Interviewer: The target is the ChsH2 C-terminal OB-fold domain-containing protein from Actinomycetes.

Target sequence: MNVQPVARDTATAAFFAGTARGVFLLRRSARSGEIVPPSAVQDSVGNTDLDWVEASGRGRVVSWAFVPQRAADSDTPLELTIGVVELDEGPWWWTQLIDVDRDNIVEGLRVRAVFTKSGPAETDEYVPVFAPDEPLSAAASNTVSVAS

Starting minibinder: HYFEVDLEARSPDGEQREVRATIPDEDGSSILSLNVVIEYVFQIMKEVLGYDFSAAFLQPLTIPFDDDDDDDEVIEWEWYDRGYVIRVIVRRRR

Structure prediction before any mutation:
């Protein structure tokens, strides 16, 4: 996995407490009800009274890229898949995409967060990456990456 | 050494926009921050598509380059966004 270890700080502690228990937290403006990303300090009109709320962790792919990666000890090229997901709650999320390829990725592909340990240390946080919400066949939408 | 980044956004209508940026190899590691490159991609998307979106909470991502003597290692890919194609070309320069 091509992620670097992530550690929390005071501003991100609540978000990472959520990812550790499999919950995607967003912020909600108390005054406007607008849902904003965890990094936001205000809503679109300047209200700063933001509460943490549980989000679905679901969304749709808006844009994507397959970025070439060099394997450290292999001649086989790797690709890092990245993209922007529009979360069902509204915010756009820049993320790694997993379990997608050039044959199955399209604008509007339904995706769901998968919380992945960012490094081997106990203090390394879980980060969301996104996988197809439904498998290429029916049944459970997230079994493709889990059943590996 | 440094990285030269060329970005070309191509609309479905055939309109093109180009941006070139230079990113220093600050520690000589030949490891490029993908996050920095993506900021330039988003700049073009904002200029071409007329939108700005909230910063995503994004983990650090990198692209390692060889530090060999071939000089002009090139990595390229395409970013796809609502019918736009943004061609990204990164060259490591000595």
């Amino acid at each position: 996995m091509n992620v670097q270890p992530v550690a929390r700080d005071t501003a991100t502690a609540a978000f990472f407490a959520g990812t550790a228990r499999g919950v995607f937290l967003l912020r909600r403006s108390a005054r406007s009800g607008e849902i904003v990303p965890p990094s936001a300090v205000q809503d679109s009109v300047g209200n700063t009274d933001l509460d943490w709320v549980e989000a679905s962790g679901r969304g749709r792919v808006v844009s994507w890229a397959f970025v070439p990666q060099r394997a450290a000890d292999s001649d086989t090229p790797l690709e890092l898949t990245i993209g922007v997901v529009e979360l069902d709650e509204g915010p756009w999320w820049w993320t790694q995409l997993i379990d997608v390829d050039r044959d199955n990725i399209v604008e509007g592909l339904r995706v769901r967060a998968v919380f992945t340990k960012s490094g081997p240390a106990e203090t390394d946080e879980y980060v969301p990456v996104f996988a197809p919400d439904e498998p290429l066949s029916a049944a459970a939408s997230n079994t493709v990456s889990v059943a590996s | 050494h440094y990285f030269e980044v060329d970005l070309e956004a191509r609309s479905p209508d055939g309109e093109q926009r180009e941006v070139r940026a230079t990113i220093p190899d600050e520690d000589g590691s030949s490891i490029l921050s993908l996050n920095v490159v993506i900021e330039y991609v988003f700049q073009i998307m904002k200029e071409v598509l007329g939108y700005d979106f909230s910063a995503a909470f994004l983990q650090p991502l990198t692209i390692p380059f060889d530090d060999d003597d071939d000089d002009d290692e090139v990595i390229e890919w395409e970013w796809y966004d609502r019918g736009y194609v943004i061609r990204v070309i990164v060259r490591r320069r000595r």

All structures and binding effects here are computed estimates, untested by experiment.

The first variant is P60K+L61W, in a binder strand. Pro60 pairs backbones with target Gln4, and Leu61 rests against target Val3 and Leu80. What happens?

Designer: Computed binding goes up, and both substitutions are kept. Lys60 preserves the pairing, while Trp61 holds leucine's contacts and also reaches target Ile82 and Thr95. The larger ring plausibly fills this mostly nonpolar patch better, though either substitution could contribute.

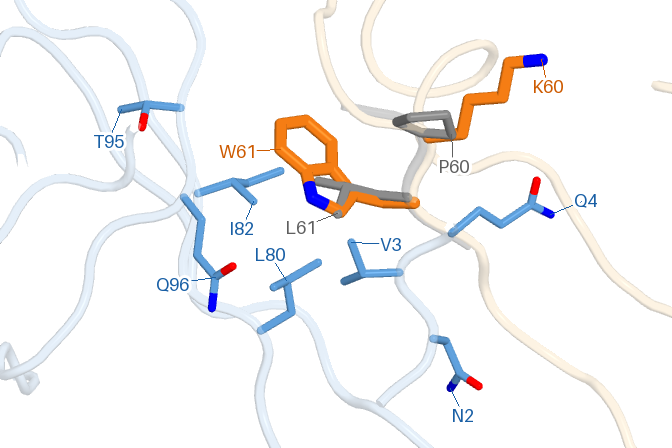
P60K+L61W beside target Val3, Gln4, Leu80, Ile82 and Thr95, with old side chains gray, new ones orange and target residues blue. These views use one predicted model apiece and draw its polar contacts as dashes; a bond that most other predictions lack is treated as absent in the text.

Interviewer: What about E78D+R82I? Strand residue Glu78 grazes target Trp64, Ala65 and Phe66, and loop residue Arg82 meets target Val62, Trp92 and Glu107.

Designer: It scores below the best design so far and is dropped. Asp78 stays peripheral, and Ile82 retains only Glu107. Losing arginine's reach, and its positive charge near that glutamate, is the likely cost.

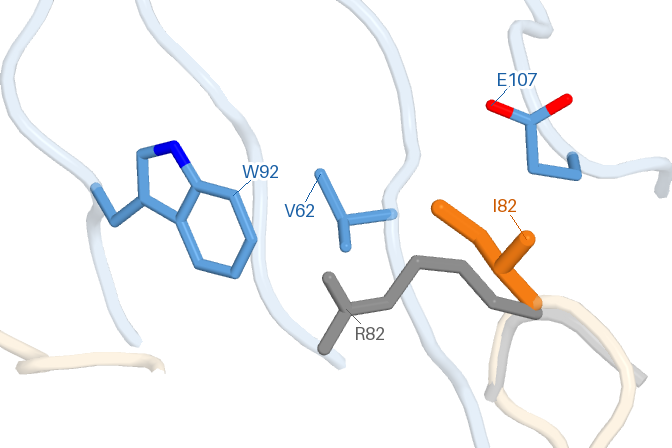
R82I with target Val62, Trp92 and Glu107.

Interviewer: In F53L+W79L, loop residue Phe53 starts against target Val84 and Trp92. Strand residue Trp79 hydrogen-bonds to target Ser63 and touches Trp64, Ala65, Ile82 and Trp94. How do the leucines fare?

Designer: About the same, so neither is adopted. Leu53 touches target Trp92 and Trp94, while Leu79 keeps only Ala65 and Trp94. The contacts don't explain why so much loss is tolerated.

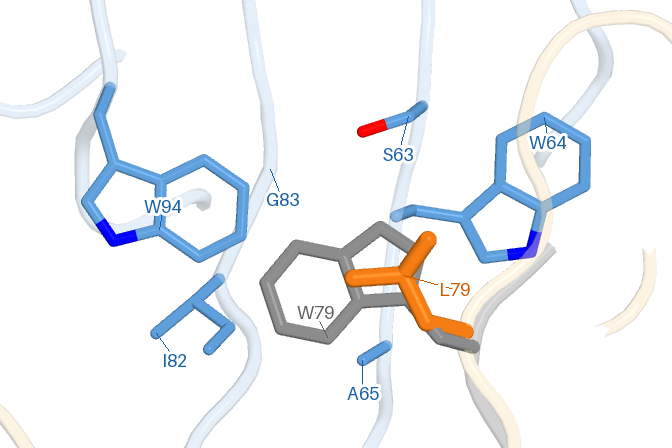
W79L with target Ser63, Trp64, Ala65, Ile82 and Trp94.

Interviewer: And D81V, where the binder's strand places Asp81 against target Ser63?

Designer: Computed binding holds level, and Asp81 stays. Valine also touches Ser63, and binder Arg82 gains a salt bridge to target Glu107. Removing the negative charge and forming that bridge seem insufficient to matter.

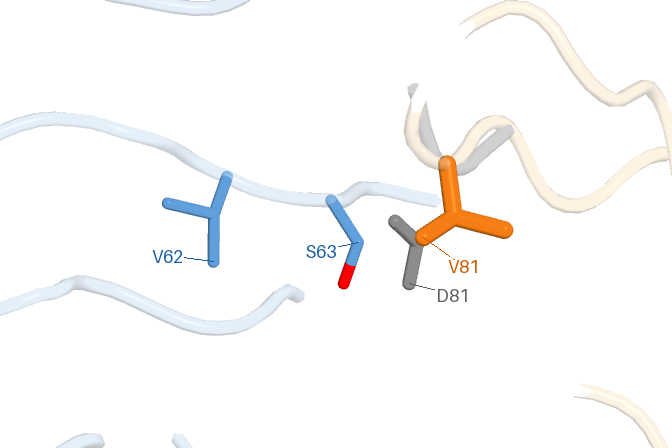
D81V beside target Val62 and Ser63.

Interviewer: F53Y+E78K changes binder Phe53, on target Val84 and Trp92, and binder Glu78, which skims target Trp64 through Phe66. What follows?

Designer: There is no appreciable change, and the pair is set aside. Tyr53 keeps Trp92 but loses Val84. Lys78 remains at the margin, which may be why reversing its charge is tolerated.

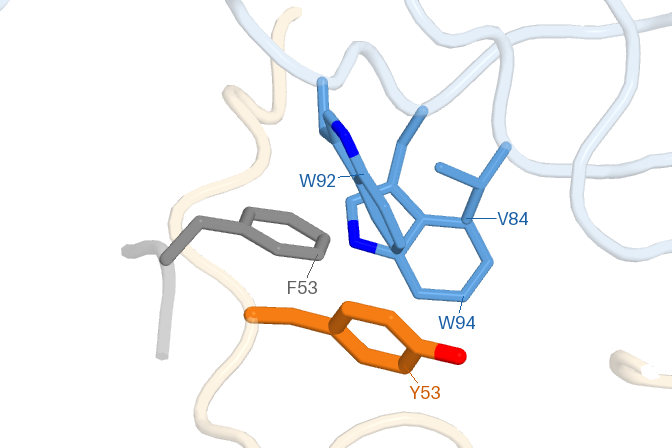
F53Y with target Val84, Trp92 and Trp94.

Interviewer: A56E+F57M lies in a binder loop. Ala56 only brushes target Ser39 and Trp94, and Phe57 leans on that same tryptophan. How does it compare?

Designer: It scores above the best design so far, and both substitutions carry forward. Glu56 lies against target Pro37, Pro38 and Trp93, hydrogen-bonds to Ser39, and makes backbone hydrogen bonds with Trp92 and Trp94. Met57 still touches Trp94. The loop appears better seated, through glutamate's reach, methionine's flexibility or both.

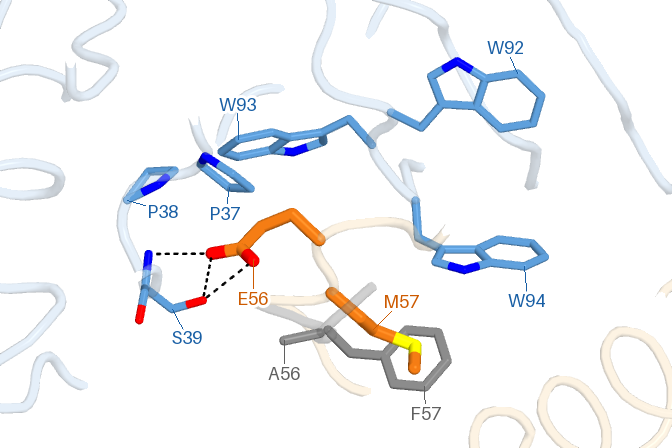
A56E+F57M with target Pro37 through Ser39 and Trp92 through Trp94.

Interviewer: What about F42R+A55F? Phe42, on the binder's helix, contacts target Trp94, and loop residue Ala55 contacts target Trp92 and Trp94.

Designer: The variant scores about level and is not kept. Both new side chains retain those partners. Arginine's long stem may stand in for the ring, while extra bulk at 55 finds no new partner.

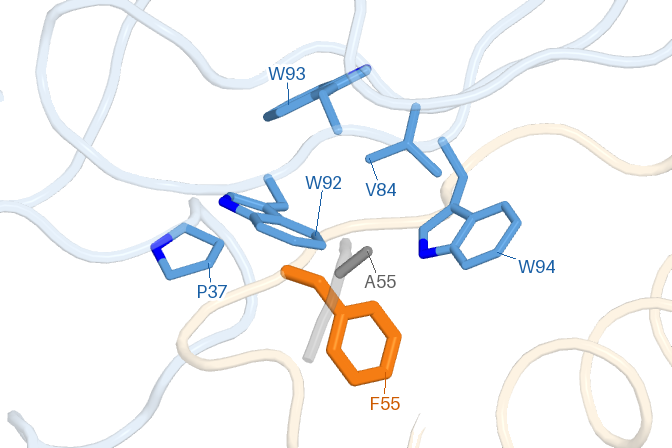
A55F near target Pro37, Val84 and Trp92 through Trp94.

Interviewer: D81M replaces binder Asp81, still resting on target Ser63. What does methionine do?

Designer: Computed binding goes up, making this the best design so far. Met81 keeps Ser63 and extends to target Trp92. Binder Arg82 leaves target Val62 and forms the Glu107 salt bridge, but valine produced that bridge without benefit. A long nonpolar side chain reaching the tryptophan is therefore the likelier explanation.

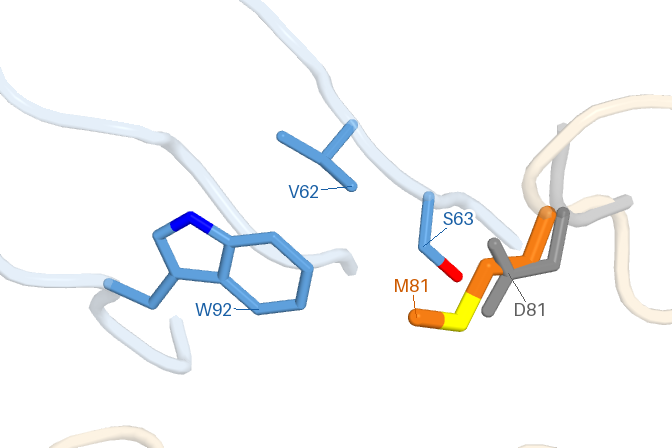
D81M with target Val62, Ser63 and Trp92.

Interviewer: And E73H+W79G? Loop residue Glu73 hardly reaches target Arg70, while binder Trp79 bonds to target Ser63 and lies against Trp64, Ala65, Ile82 and Trp94.

Designer: Computed binding is essentially unchanged, so the pair is left out. His73 hydrogen-bonds to Arg70, and Gly79 merely grazes Trp64 and Ala65. The new bond might offset a loss, but the earlier leucine variant also suggests Trp79 is dispensable.

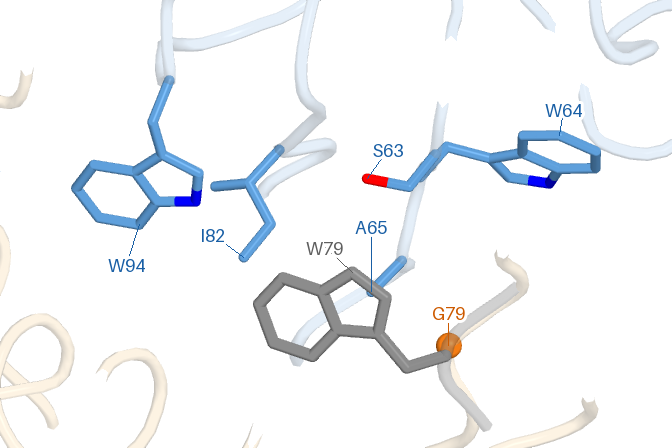
W79G with target Ser63, Trp64, Ala65, Ile82 and Trp94.

Interviewer: L34V+E56H alters helix residue Leu34, on target Val67 and Ile82, and binder Glu56, which bonds to target Ser39 beside Pro37, Pro38 and Trp93. Where does it land?

Designer: Roughly even with the best design so far, which stands. Val34 scarcely reaches Ile82. His56 loses the Ser39 bonds but keeps the packing and the backbone bonds to target Trp92 and Trp94, suggesting that bonding to Ser39 is optional.

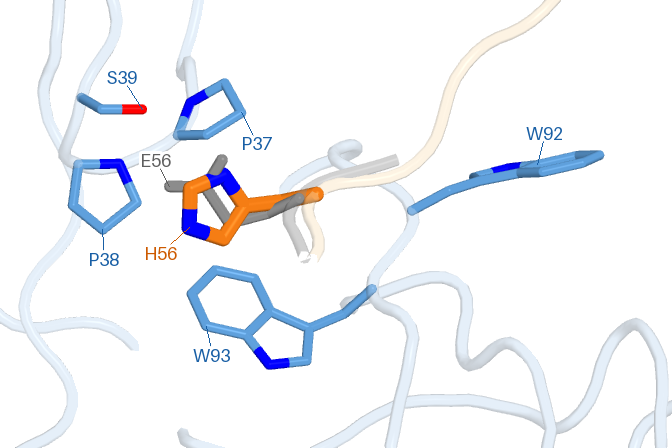
E56H with target Pro37, Pro38, Ser39, Trp92 and Trp93.

Interviewer: What about M57F+E73M? In the binder's loops, Met57 touches target Trp94 and Glu73 brushes target Arg70.

Designer: Computed binding goes down, and both are discarded. Phe57 still meets Trp94 and Met73 settles against Arg70, but binder Leu34, Ile63 and Arg82 lose target Ile82, Val67 and Trp92, respectively. The rigid ring may shift the fit, consistent with the earlier gain involving Met57, although neither variant isolates that position.

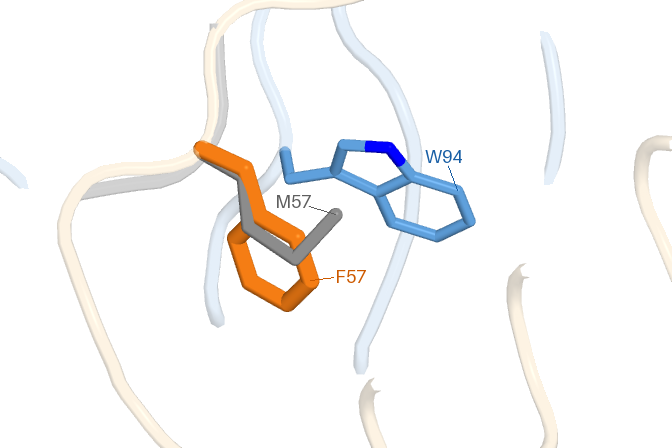
M57F beside target Trp94.

Interviewer: L58Y changes a loop leucine nestled against target Phe15, Phe16 and Trp93. What is the result?

Designer: It scores much the same, and Leu58 remains. Tyrosine adds target Thr12, while binder Thr62 loses a hydrogen bond to target Gln69. Leucine may already cover this aromatic patch adequately.

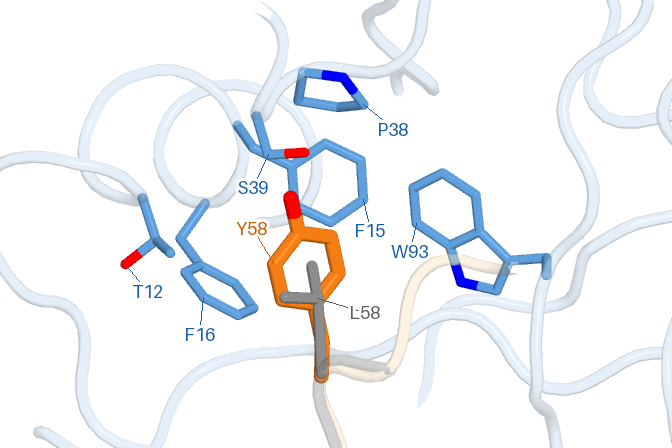
L58Y with target Thr12, Phe15, Phe16 and Trp93.

Interviewer: And A55D, in the same loop? Ala55 now sits against target Trp92, Trp93 and Trp94.

Designer: That scores below the best design so far, so alanine stays. Asp55 makes only glancing contact with Trp94, and binder Leu34 and Ile38 both lose target Ile82. Burying a carboxylate means stripping away its water, which probably explains why this site accepts alanine or phenylalanine more readily.

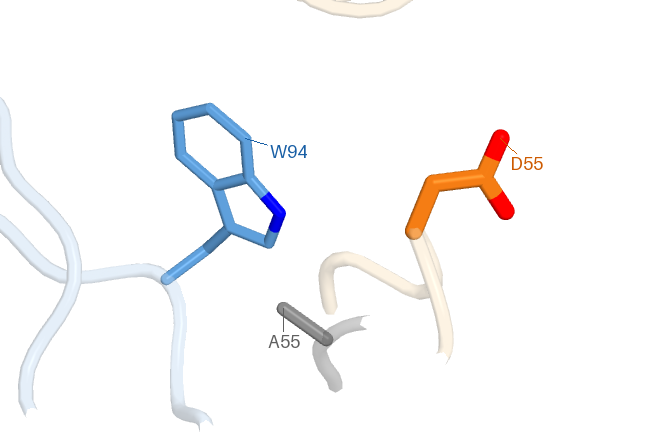
A55D near target Trp94, with the old binder overlaid on the new pose.

Interviewer: How about E56D+Y80D? Binder Glu56 bonds to target Ser39, Trp92 and Trp94. Strand residue Tyr80 lies against target Trp64, with backbone bonds to it and Ser63.

Designer: Computed binding goes down, and the variant is dropped. Asp56 preserves glutamate's interactions, whereas Asp80 keeps only the Ser63 bond. Separation from Trp64 is the likelier cause, though the shorter side chain at 56 could contribute.

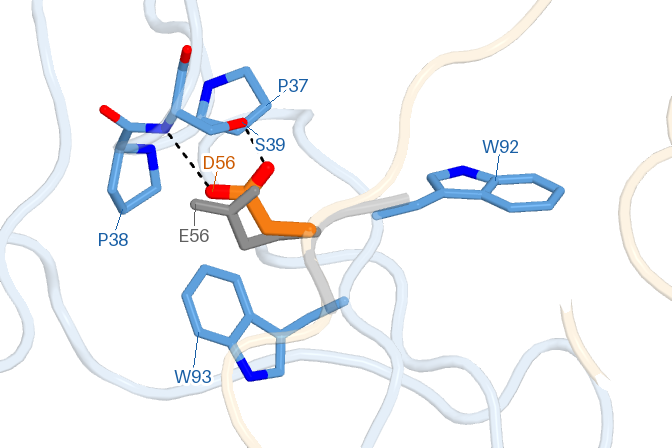
E56D with target Pro37, Pro38, Ser39, Trp92 and Trp93.

Interviewer: In F53Y+M81Q, both original binder residues touch target Trp92, and Met81 also meets target Ser63. How does it score?

Designer: Below the best design so far, so neither is retained. Tyr53 keeps Trp92, but Gln81 and binder Arg82 lose it. Since F53Y was tolerated in another pair, suspicion falls on glutamine, which is about as long as methionine but polar.

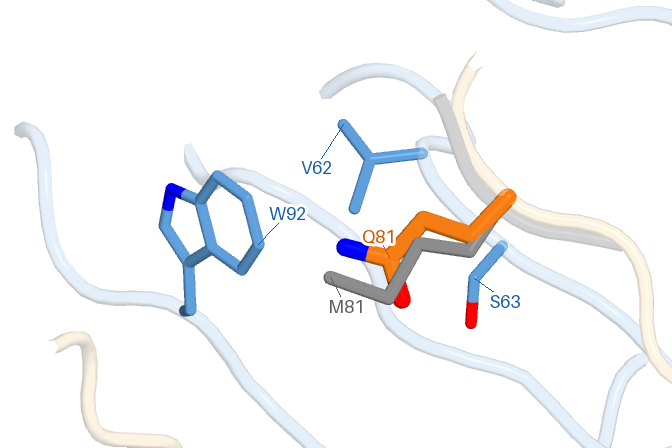
M81Q with target Val62, Ser63 and Trp92.

Interviewer: What of I38L, where the binder's helix presses Ile38 against target Ile82 and Trp94?

Designer: Computed binding hardly moves, and Ile38 stays. Leucine keeps Trp94 and loses Ile82, so the exact branching seems unimportant here.

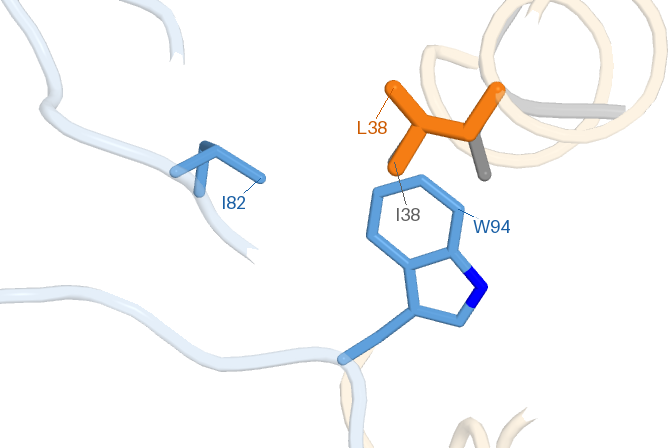
I38L beside target Ile82 and Trp94.

Interviewer: And Y80F? Binder Tyr80 rests on target Trp64, its backbone bonded to that residue and Ser63.

Designer: The two designs score alike, and tyrosine is retained. Phe80 preserves all those interactions, suggesting the hydroxyl adds little.

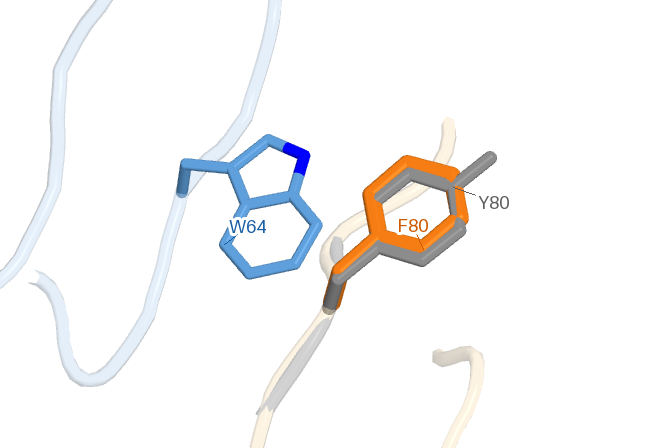
Y80F beside target Trp64.

Interviewer: Which design is best overall?

Designer: The one carrying A56E+F57M+P60K+L61W+D81M. It scores far above the start, and its interface is predicted with confidence.

Final sequence: HYFEVDLEARSPDGEQREVRATIPDEDGSSILSLNVVIEYVFQIMKEVLGYDFSAEMLQKWTIPFDDDDDDDEVIEWEWYMRGYVIRVIVRRRR

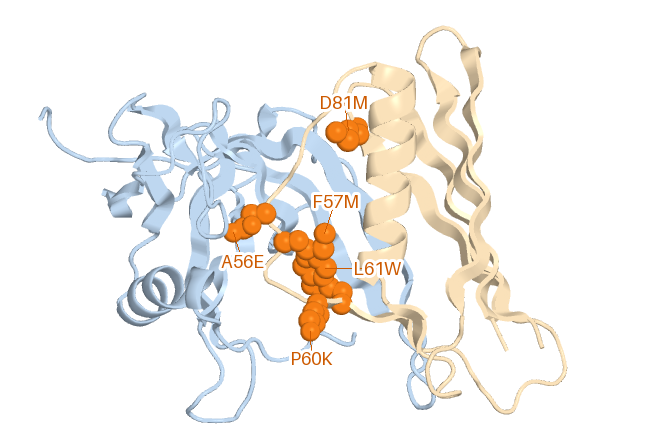
The final complex, with the target pale blue, the binder pale orange and side chains that differ from the start as orange spheres.

Interviewer: What does this target want from a binder?

Designer: The predictions favor close, largely nonpolar packing around target Trp92 through Trp94. In the binder's loop, that means a nonpolar residue at 55, a residue at 56 that reaches the target's prolines while making backbone bonds, probably methionine at 57, and leucine or tyrosine at 58. Binder helix positions 34, 38 and 42 cover the neighboring hydrophobic surface and tolerate some variation.

In the binder's strands, the favored combination is Trp61 toward target Leu80 and Ile82, alongside Lys60; an aromatic ring at 80 against target Trp64; a long nonpolar side chain at 81 reaching target Trp92; and probably arginine at 82 near target Glu107. Binder Trp79 seems replaceable despite its broad contact.

The clearest thing to avoid is aspartate at 55. Paired substitutions also argue, less directly, against phenylalanine at 57, aspartate at 80, glutamine at 81 and isoleucine at 82.